# A nanobody against the acidic face of dihydroneopterin aldolase

The surface covered by this nanobody is mostly β-strand, with a helix along one edge and a loop near the C-terminus. It belongs to dihydroneopterin aldolase from Euryarchaeota and is rich in acidic side chains, with small hydrophobic residues, a histidine and a tryptophan among them. All structures and effects on binding described here were computed, and none has been tested experimentally.

Target: MITDRERAAFEAGIKLGALYHQWVGVPVSRESASSLEKAIENAHIQQPYMTDIAVRLDRELMIPNSFGYSELSGLMLDVELTVRVNEASCHACIAREGEYPMMRIEWIDEDTEIPNP

Starting nanobody: EVQLQASGGGLVQPGGSLRLSCAASGISISYLIMSWYRQAPGKQREVVATIRDIGITKYQDSVEGRFTISRDMAKNTVYLQMNSLKPEDTAVYFCNANIKARPTADYWGQGTQVTVSS

Here is the predicted structure of the unmutated complex.
């Protein structure tokens, strides 16, 4: 049987992958980065199961070409997002580990009654 | 139980600096989204800075470039470094925490007064 936790983890992976492949390659500059961060956040928060997202682009990696812009690379992406399936939530991220834009689960949790200590 | 203890406020001249501290107990800050809020007299409490799970920081436009939120996992403490202070920054500052998995559950520290006057 597929649990809600497993479904939440699967959806988080889909959302990270979609975000990565939709935005890598887009023109970016240090001047446009803040607007692009907000655009990515606003676009993806509307996806099914999404409850939270934050995006930061590493300006230090933005080396302009001869036309004055950079291509957004996976190494520039810092992303945190949370998806929720029924009572289960999954928080997952994209972050640079060495020379690789690693996607990973940070935590999975389910709503529970609040116990006494 | 989760408790937040804010400190570091004071009186400072314009252009000066202060560092606010928010020590957490009862839970590791690794499970929290931590924010600083401020409330000036007669105004609504407003978010100033947030530091998120993997360390993504977000700032209110009026403080970006002047304030820095950071955290020290070993000390279980979040900081707000406030530089280039202006009279408009005068307010009571509060630290706030949300549990990452339960965003409707939040915790508040007591306020610390920051006053910027010449």
């Amino acid at each position: 049987m597929i649990t809600d936790r497993e479904r939440a983890a699967f959806e988080a992976g889909i959302k990270l992958g979609a975000l990565y492949h939709q935005w890598v390659g887009v023109p970016v500059s240090r001047e446009s980065a803040s607007s692009l961060e907000k655009a990515i956040e606003n676009a993806h928060i509307q996806q099914p199961y999404m409850t939270d997202i934050a995006v930061r682009l590493d300006r230090e990696l933005m080396i302009p070409n001869s036309f004055g812009y950079s291509e957004l690379s996976g190494l520039m992406l810092d992303v945190e997002l949370t998806v929720r399936v029924n009572e289960a939530s999954c928080h997952a991220c994209i972050a640079r580990e060495g020379e690789y834009p690693m996607m990973r689960i940070e935590w999975i949790d389910e709503d529970t009654e609040i116990p006494n200590p | 139980e989760v408790q937040l203890q804010a400190s570091g406020g004071g009186l400072v001249q314009p252009g000066g600096s202060l560092r606010l501290s928010c020590a957490a107990s009862g839970i590791s800050i690794s499970y929290l989204i931590m924010s600083w809020y401020r409330q000036a007299p007669g105004k609504q409490r407003e978010v100033v800075a947030t530091i998120r799970d993997i360390g993504i920081t977000k700032y209110q436009d009026s403080v970006e470039g002047r304030f820095t939120i950071s955290r020290d996992m070993a000390k279980n403490t979040v900081y707000l470094q406030m530089n280039s202070l202006k009279p408009e920054d005068t307010a009571v500052y509060f630290c706030n925490a949300n549990i990452k998995a339960r965003p409707t559950a939040d915790y508040w520290g007591q306020g610390t007064q920051v006053t910027v006057s010449s």

Numbering is sequential along each chain and follows no antibody scheme. Every substitution was made in the binder, using the best design up to that point, called the parent sequence.

## CDR2 and CDR3 across the strands

The first variant was Ile56→Asn/Ala101→Tyr. Binder Ile56 lay against target Ala54, Arg56 and the stretch from Asp78 to Glu80, while binder Ala101 touched target Trp107. Relative to the parent sequence, predicted binding deteriorated sharply. The model found no reliable placement, so the cost of a polar residue at 56 could not be separated from that of a bulky one at 101.

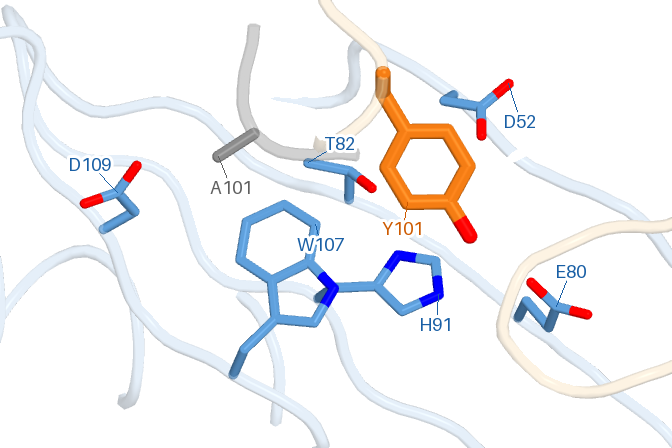
Ala101→Tyr laid onto the earlier pose near target Trp107 and Asp109, with the old side chain gray, the new one orange and target residues blue. Only one of the repeated predictions is pictured each time, with dashes for its possible hydrogen bonds; the discussion ignores those that don't recur across predictions.

Asp53→Gly/Ile56→Leu/Arg102→Phe changed Ile56 along with two charged residues. Binder Asp53 hydrogen-bonded to target His91 and, through the backbone, to target Glu80, whose like charge sat close by. Binder Arg102 paired with target Asp109. Placed in the parent sequence, the three shifted computed binding unfavorably. The pose was uncertain, though phenylalanine could not have kept the salt bridge.

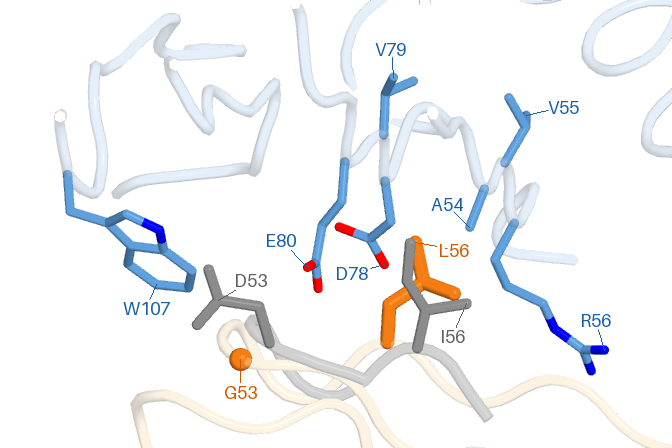
Ile56→Leu and Asp53→Gly with target Ala54, Arg56, Glu80 and Trp107.

Arg52→Tyr/Ile56→Asn/Ala101→Val also involved binder Arg52, which formed salt bridges with target Asp52 and Glu80. When these were introduced, predicted binding declined steeply. No dependable complex emerged; losing a cation between acids was one plausible cause among the three changes.

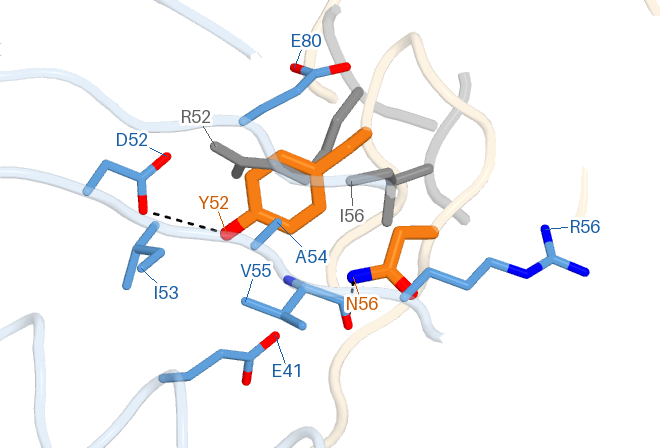
Ile56→Asn and Arg52→Tyr with target Asp52, Ala54, Arg56 and Glu80.

Lys58→Glu reversed the charge of a binder residue that paired with target Glu41 on the helix and hydrogen-bonded to the backbone of target Val55. Modeled binding was far poorer than for the parent sequence, with no settled pose. Glutamate would face a like charge and could not donate that hydrogen bond, which probably explains the loss.

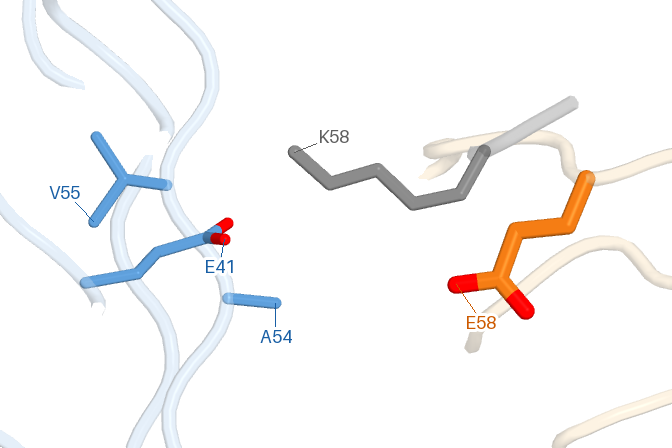
Lys58→Glu beside target Glu41, Ala54 and Val55.

## Around Glu80, His91 and Glu106

Asp53→Pro altered only the binder aspartate beside target Glu80 and His91. It shifted predicted binding favorably and was carried forward. Proline rested against target Glu80 and Trp107, although binder Glu64 lost its salt bridge to target Arg56 and binder Ala101 left Trp107. Relief of charge repulsion may have helped, as may the ring's restraint on the loop.

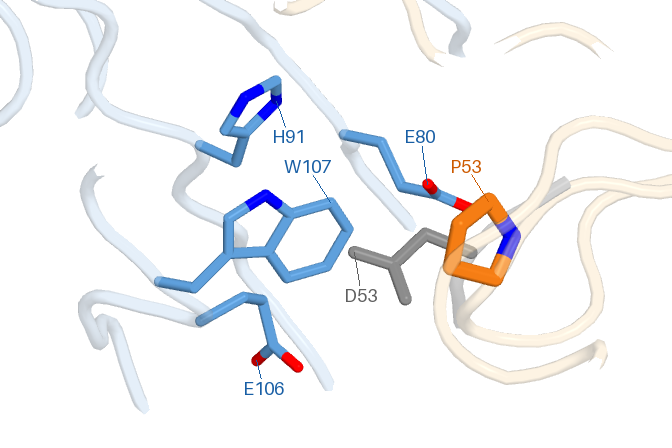
Asp53→Pro among target Glu80, His91, Glu106 and Trp107.

Next came Ile54→Arg/Ile99→Asn/Pro103→Gly. Binder Ile54 touched target Glu80 and Cys93 and made a backbone hydrogen bond to Glu80; binder Ile99 grazed target Ile114, and binder Pro103 leaned on target Arg84. With all three introduced, computed binding improved, and this became the parent sequence. Arg54 kept the isoleucine's contacts and added a salt bridge to target Glu106, while Asn99 and Gly103 made little contact. Binder Ile33 and Arg52 settled against target Asp52, though Arg52 lost its salt bridge to Glu80. The new charge pair was an appealing explanation, but this variant did not isolate it.

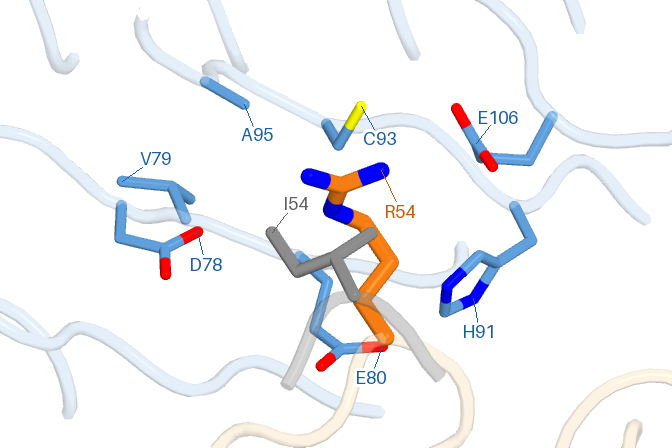
Ile54→Arg with target Asp78, Glu80, Cys93 and Glu106.

Pro53→Ile/Arg54→Ile/Lys58→Tyr replaced the binder proline, now against target His91 and Trp107, the arginine paired with target Glu106, and the lysine bridging target Glu37 and Glu41. Predicted binding deteriorated relative to the parent sequence. The nanobody shifted, with both isoleucines making backbone hydrogen bonds to target Glu80 and Tyr58 hydrogen-bonding to target Glu41. These neutral contacts apparently did not repay the lost salt bridges.

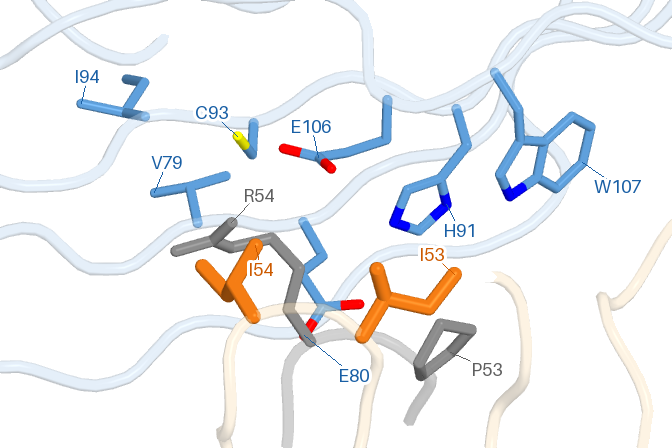
Arg54→Ile and Pro53→Ile near target Glu80, His91, Cys93 and Glu106.

## Trp107 and the neighboring strands

Tyr31→Leu changed the binder's CDR1 residue that lay against target Trp107. In the parent sequence, it moved modeled binding strongly in the unfavorable direction. Leucine made no lasting contact, the pose shifted, and binder Arg54 no longer lay against target Glu106. The shorter side chain probably could not reach the indole ring.

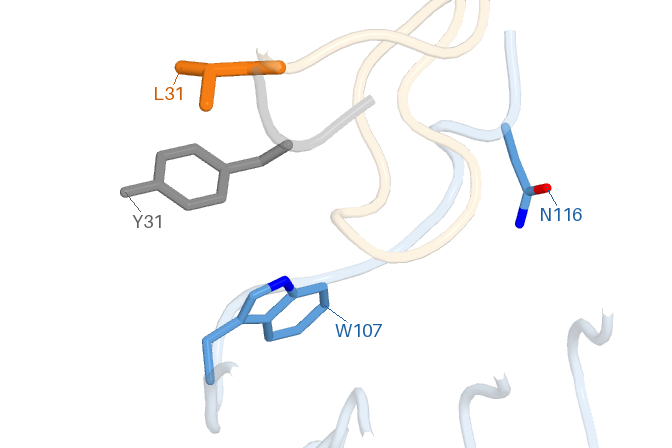
Tyr31→Leu with target Trp107 and Asn116.

Arg54→Ile/Lys58→Ser removed the binder cations facing target Glu106 and the helical Glu37 and Glu41. When the pair was introduced, predicted binding fell steeply. No credible pose remained, consistent with a need for positive charge on this acidic surface.

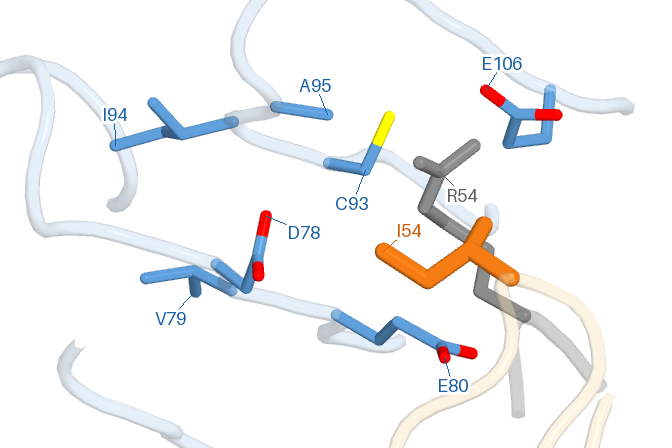
Arg54→Ile near target Asp78, Glu80, Cys93 and Glu106.

Arg54→Lys/Ile56→Leu/Asn99→Phe made conservative swaps at the binder residues contacting target Glu106 and Ala54, and enlarged Asn99, which had no steady partner. Computed binding was much weaker than for the parent sequence, and the complex was poorly defined. Preserving charge and hydrophobicity did not suffice, though no single substitution could be blamed.

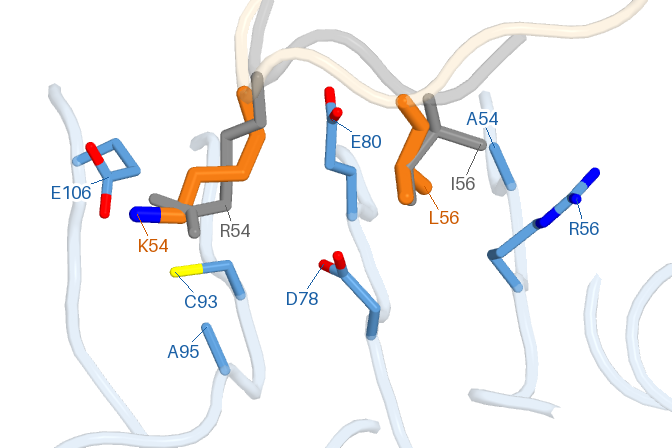
Arg54→Lys and Ile56→Leu with target Ala54, Asp78, Glu80 and Glu106.

Arg54→Ile was then made alone, at the residue spanning target Glu80, Cys93 and Glu106. It shifted predicted binding very unfavorably and left no trustworthy pose. Isoleucine had been accommodated here in the starting design, so the parent sequence seemed to have come to depend on arginine's reach and charge.

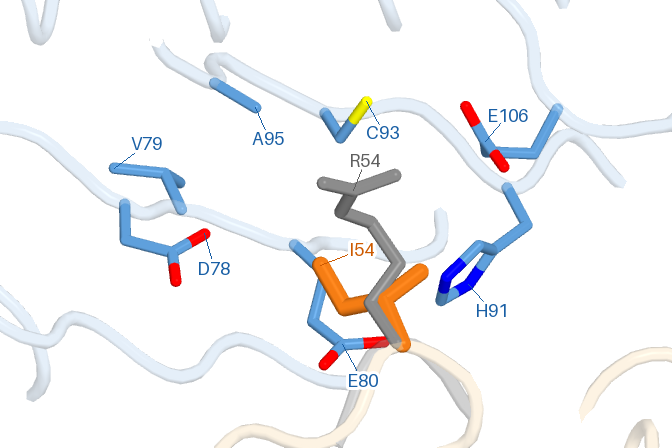
Arg54→Ile laid onto the earlier pose beside target Glu80, Cys93 and Glu106.

Tyr31→Leu/Ile33→Val/Pro53→Thr changed the binder's contacts with target Trp107, Asp52 and His91 together. On their introduction, modeled binding declined sharply, and the nanobody could not be placed with confidence. Leu31 had already been costly alone, so little could be learned about the other two.

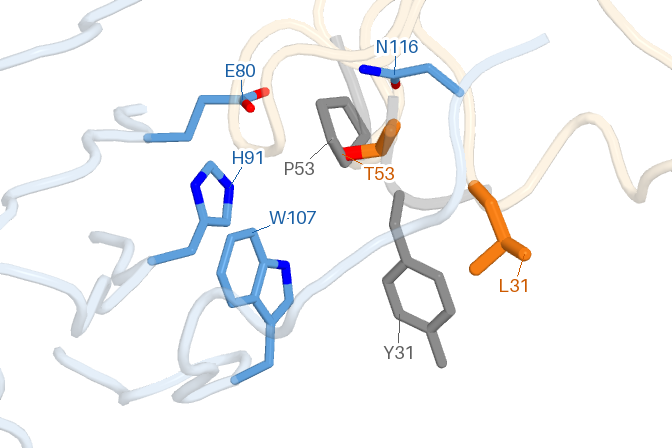
Pro53→Thr and Tyr31→Leu near target Glu80, His91 and Trp107.

Ile56→Asn on its own put an amide where the binder covered target Ala54 and Asp78 through Glu80. Predicted binding deteriorated greatly relative to the parent sequence. Asn56 hydrogen-bonded to target Arg56 but gave up the packing, and in the shifted pose binder Ile33 and Pro53 left target Asp52 and His91. Even new salt bridges from binder Arg52 and Arg54 did not compensate, suggesting that isoleucine's nonpolar bulk helped seat the loop.

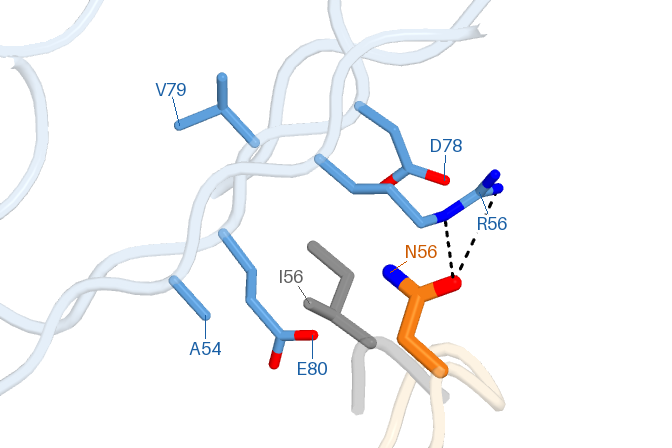
Ile56→Asn with target Ala54, Arg56, Asp78, Val79 and Glu80.

Tyr31→Arg returned to the binder tyrosine against target Trp107. It shifted computed binding favorably and was kept. Arginine maintained the tryptophan contact and formed a salt bridge with target Asp109, while binder Arg54 gained one with target Asp78. A long side chain with a flat, cationic tip likely suited an aromatic ring flanked by an acid.

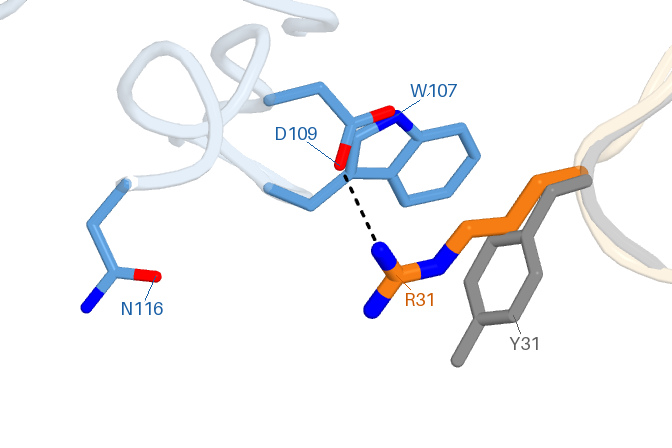
Tyr31→Arg beside target Trp107, Asp109 and Asn116.

Pro53→Ile/Ile56→Thr changed the binder residues against target His91 and Trp107 and over the Ala54 patch. When both were introduced, predicted binding dropped markedly. Ile53 retained only His91, Thr56 merely brushed target Asp78 and Glu80, and binder Lys58 lost its salt bridge to target Glu41. Threonine was probably too small and polar for the patch, though it did not act alone.

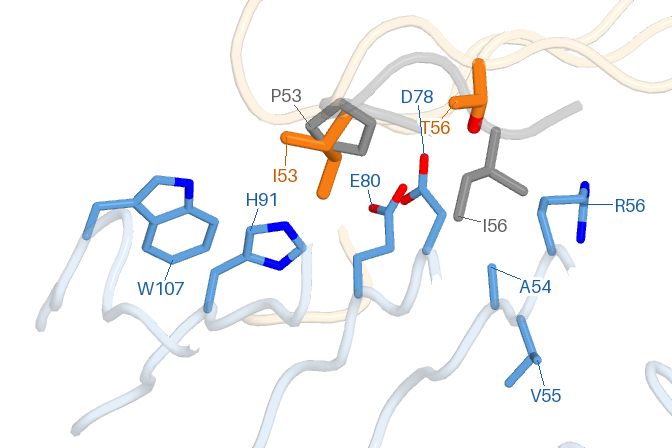
Ile56→Thr and Pro53→Ile with target Ala54, Asp78, Glu80, His91 and Trp107.

Pro53→Ile was also tried singly, again at the contact with target His91 and Trp107. Modeled binding was far poorer than for the parent sequence. Isoleucine kept both contacts and added a backbone hydrogen bond to target Glu80, so local interactions did not explain the result. Binder Ile33 and Arg52 lost their packing against target Asp52, and binder Lys100 its hydrogen bond to target Thr51, hinting that proline mattered for loop shape.

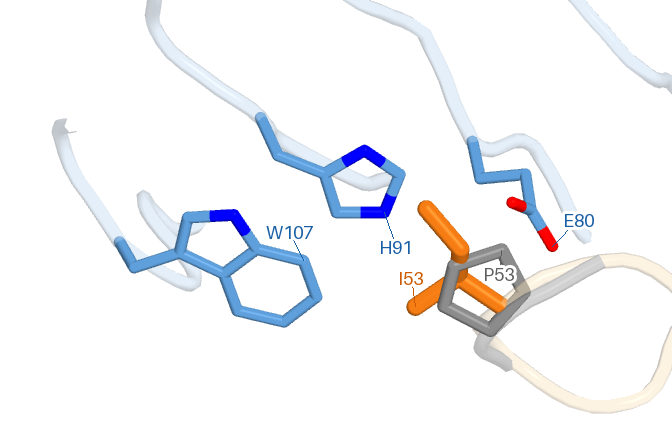
Pro53→Ile beside target Glu80, His91 and Trp107.

## From Thr51 to Asp109

Gly55→Ala/Lys100→Gln changed a binder glycine that skimmed target Glu80 and a lysine that touched target Asp52 and made a backbone hydrogen bond to target Thr51. Together they shifted predicted binding favorably and entered the parent sequence. Ala55 still made only slight contact. Gln100 hydrogen-bonded to target Thr51 and, through the backbone, to target Arg84, and nestled against target Thr51, Asp52 and Thr82; binder Ala101 also met target Asp109. A neutral amide may suit the threonines, but an effect of alanine on the loop could not be excluded.

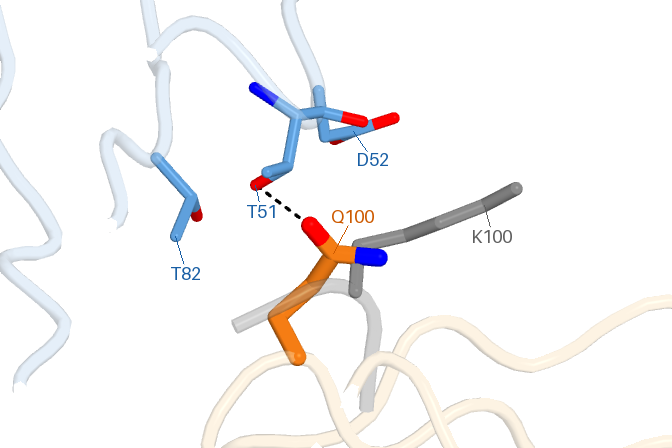
Lys100→Gln with target Thr51, Asp52 and Thr82.

Arg54→Gln neutralized the binder residue now bridging target Asp78 and Glu106. When it was introduced, computed binding declined steeply, with no well-defined pose. Glutamine is polar but shorter and uncharged, so its result supported the reading drawn from isoleucine.

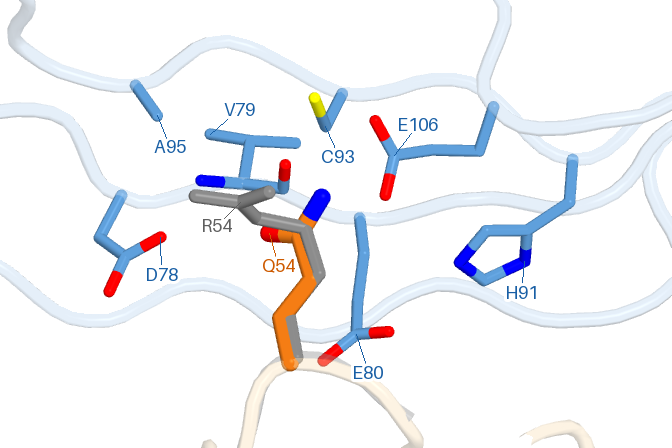
Arg54→Gln laid onto the earlier pose near target Asp78, Glu80 and Glu106.

Ala101→Leu enlarged a binder residue that touched target Asp109 and made a backbone hydrogen bond to target Arg84. Predicted binding deteriorated relative to the parent sequence. Leucine kept Asp109 but lost the hydrogen bond, and binder Gln100 traded its hydrogen bond to target Thr51 for one to Thr82. The added bulk probably nudged CDR3 out of position.

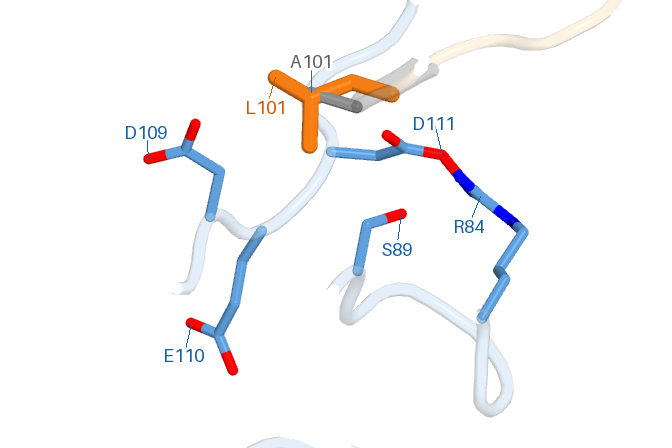
Ala101→Leu near target Arg84, Ser89, Asp109 and Asp111.

## The interface as a whole

The best design carried Tyr31→Arg/Asp53→Pro/Ile54→Arg/Gly55→Ala/Ile99→Asn/Lys100→Gln/Pro103→Gly. Its interface was modeled with confidence, and its predicted binding was far better than that of the starting nanobody.

Final nanobody: EVQLQASGGGLVQPGGSLRLSCAASGISISRLIMSWYRQAPGKQREVVATIRPRAITKYQDSVEGRFTISRDMAKNTVYLQMNSLKPEDTAVYFCNANNQARGTADYWGQGTQVTVSS

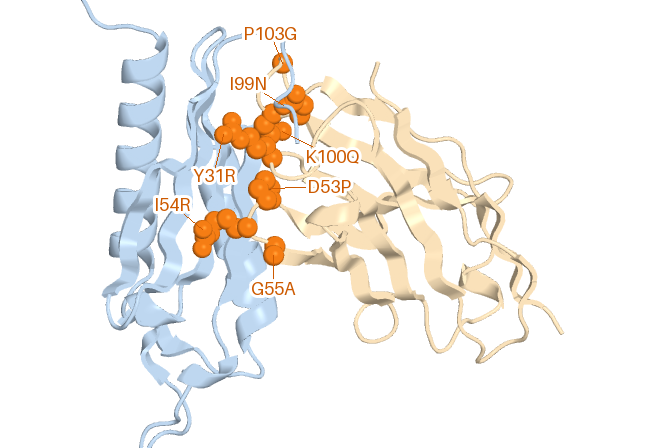
The final complex, with the target pale blue, the binder pale orange and side chains that differ from the start as orange spheres.

The predictions favored long cations matched to the target's acids: binder Arg54 between Asp78 and Glu106, binder Lys58 at Glu37 and Glu41, and binder Arg31 across Trp107 to Asp109. Binder Arg52 paired with target Asp52, though it was never changed alone. Among these charges, the models preferred proline at binder position 53, against target His91 and Trp107, and isoleucine at 56, over target Ala54 and Val79. In CDR3 they favored a small residue at 101 and, less certainly, glutamine at 100 beside target Thr51 and Thr82.

The changes to avoid, on these predictions, were acids at binder positions 53 or 58, loss of charge at 54, polar residues at 56, leucine at 31 or 101, and isoleucine in place of the proline.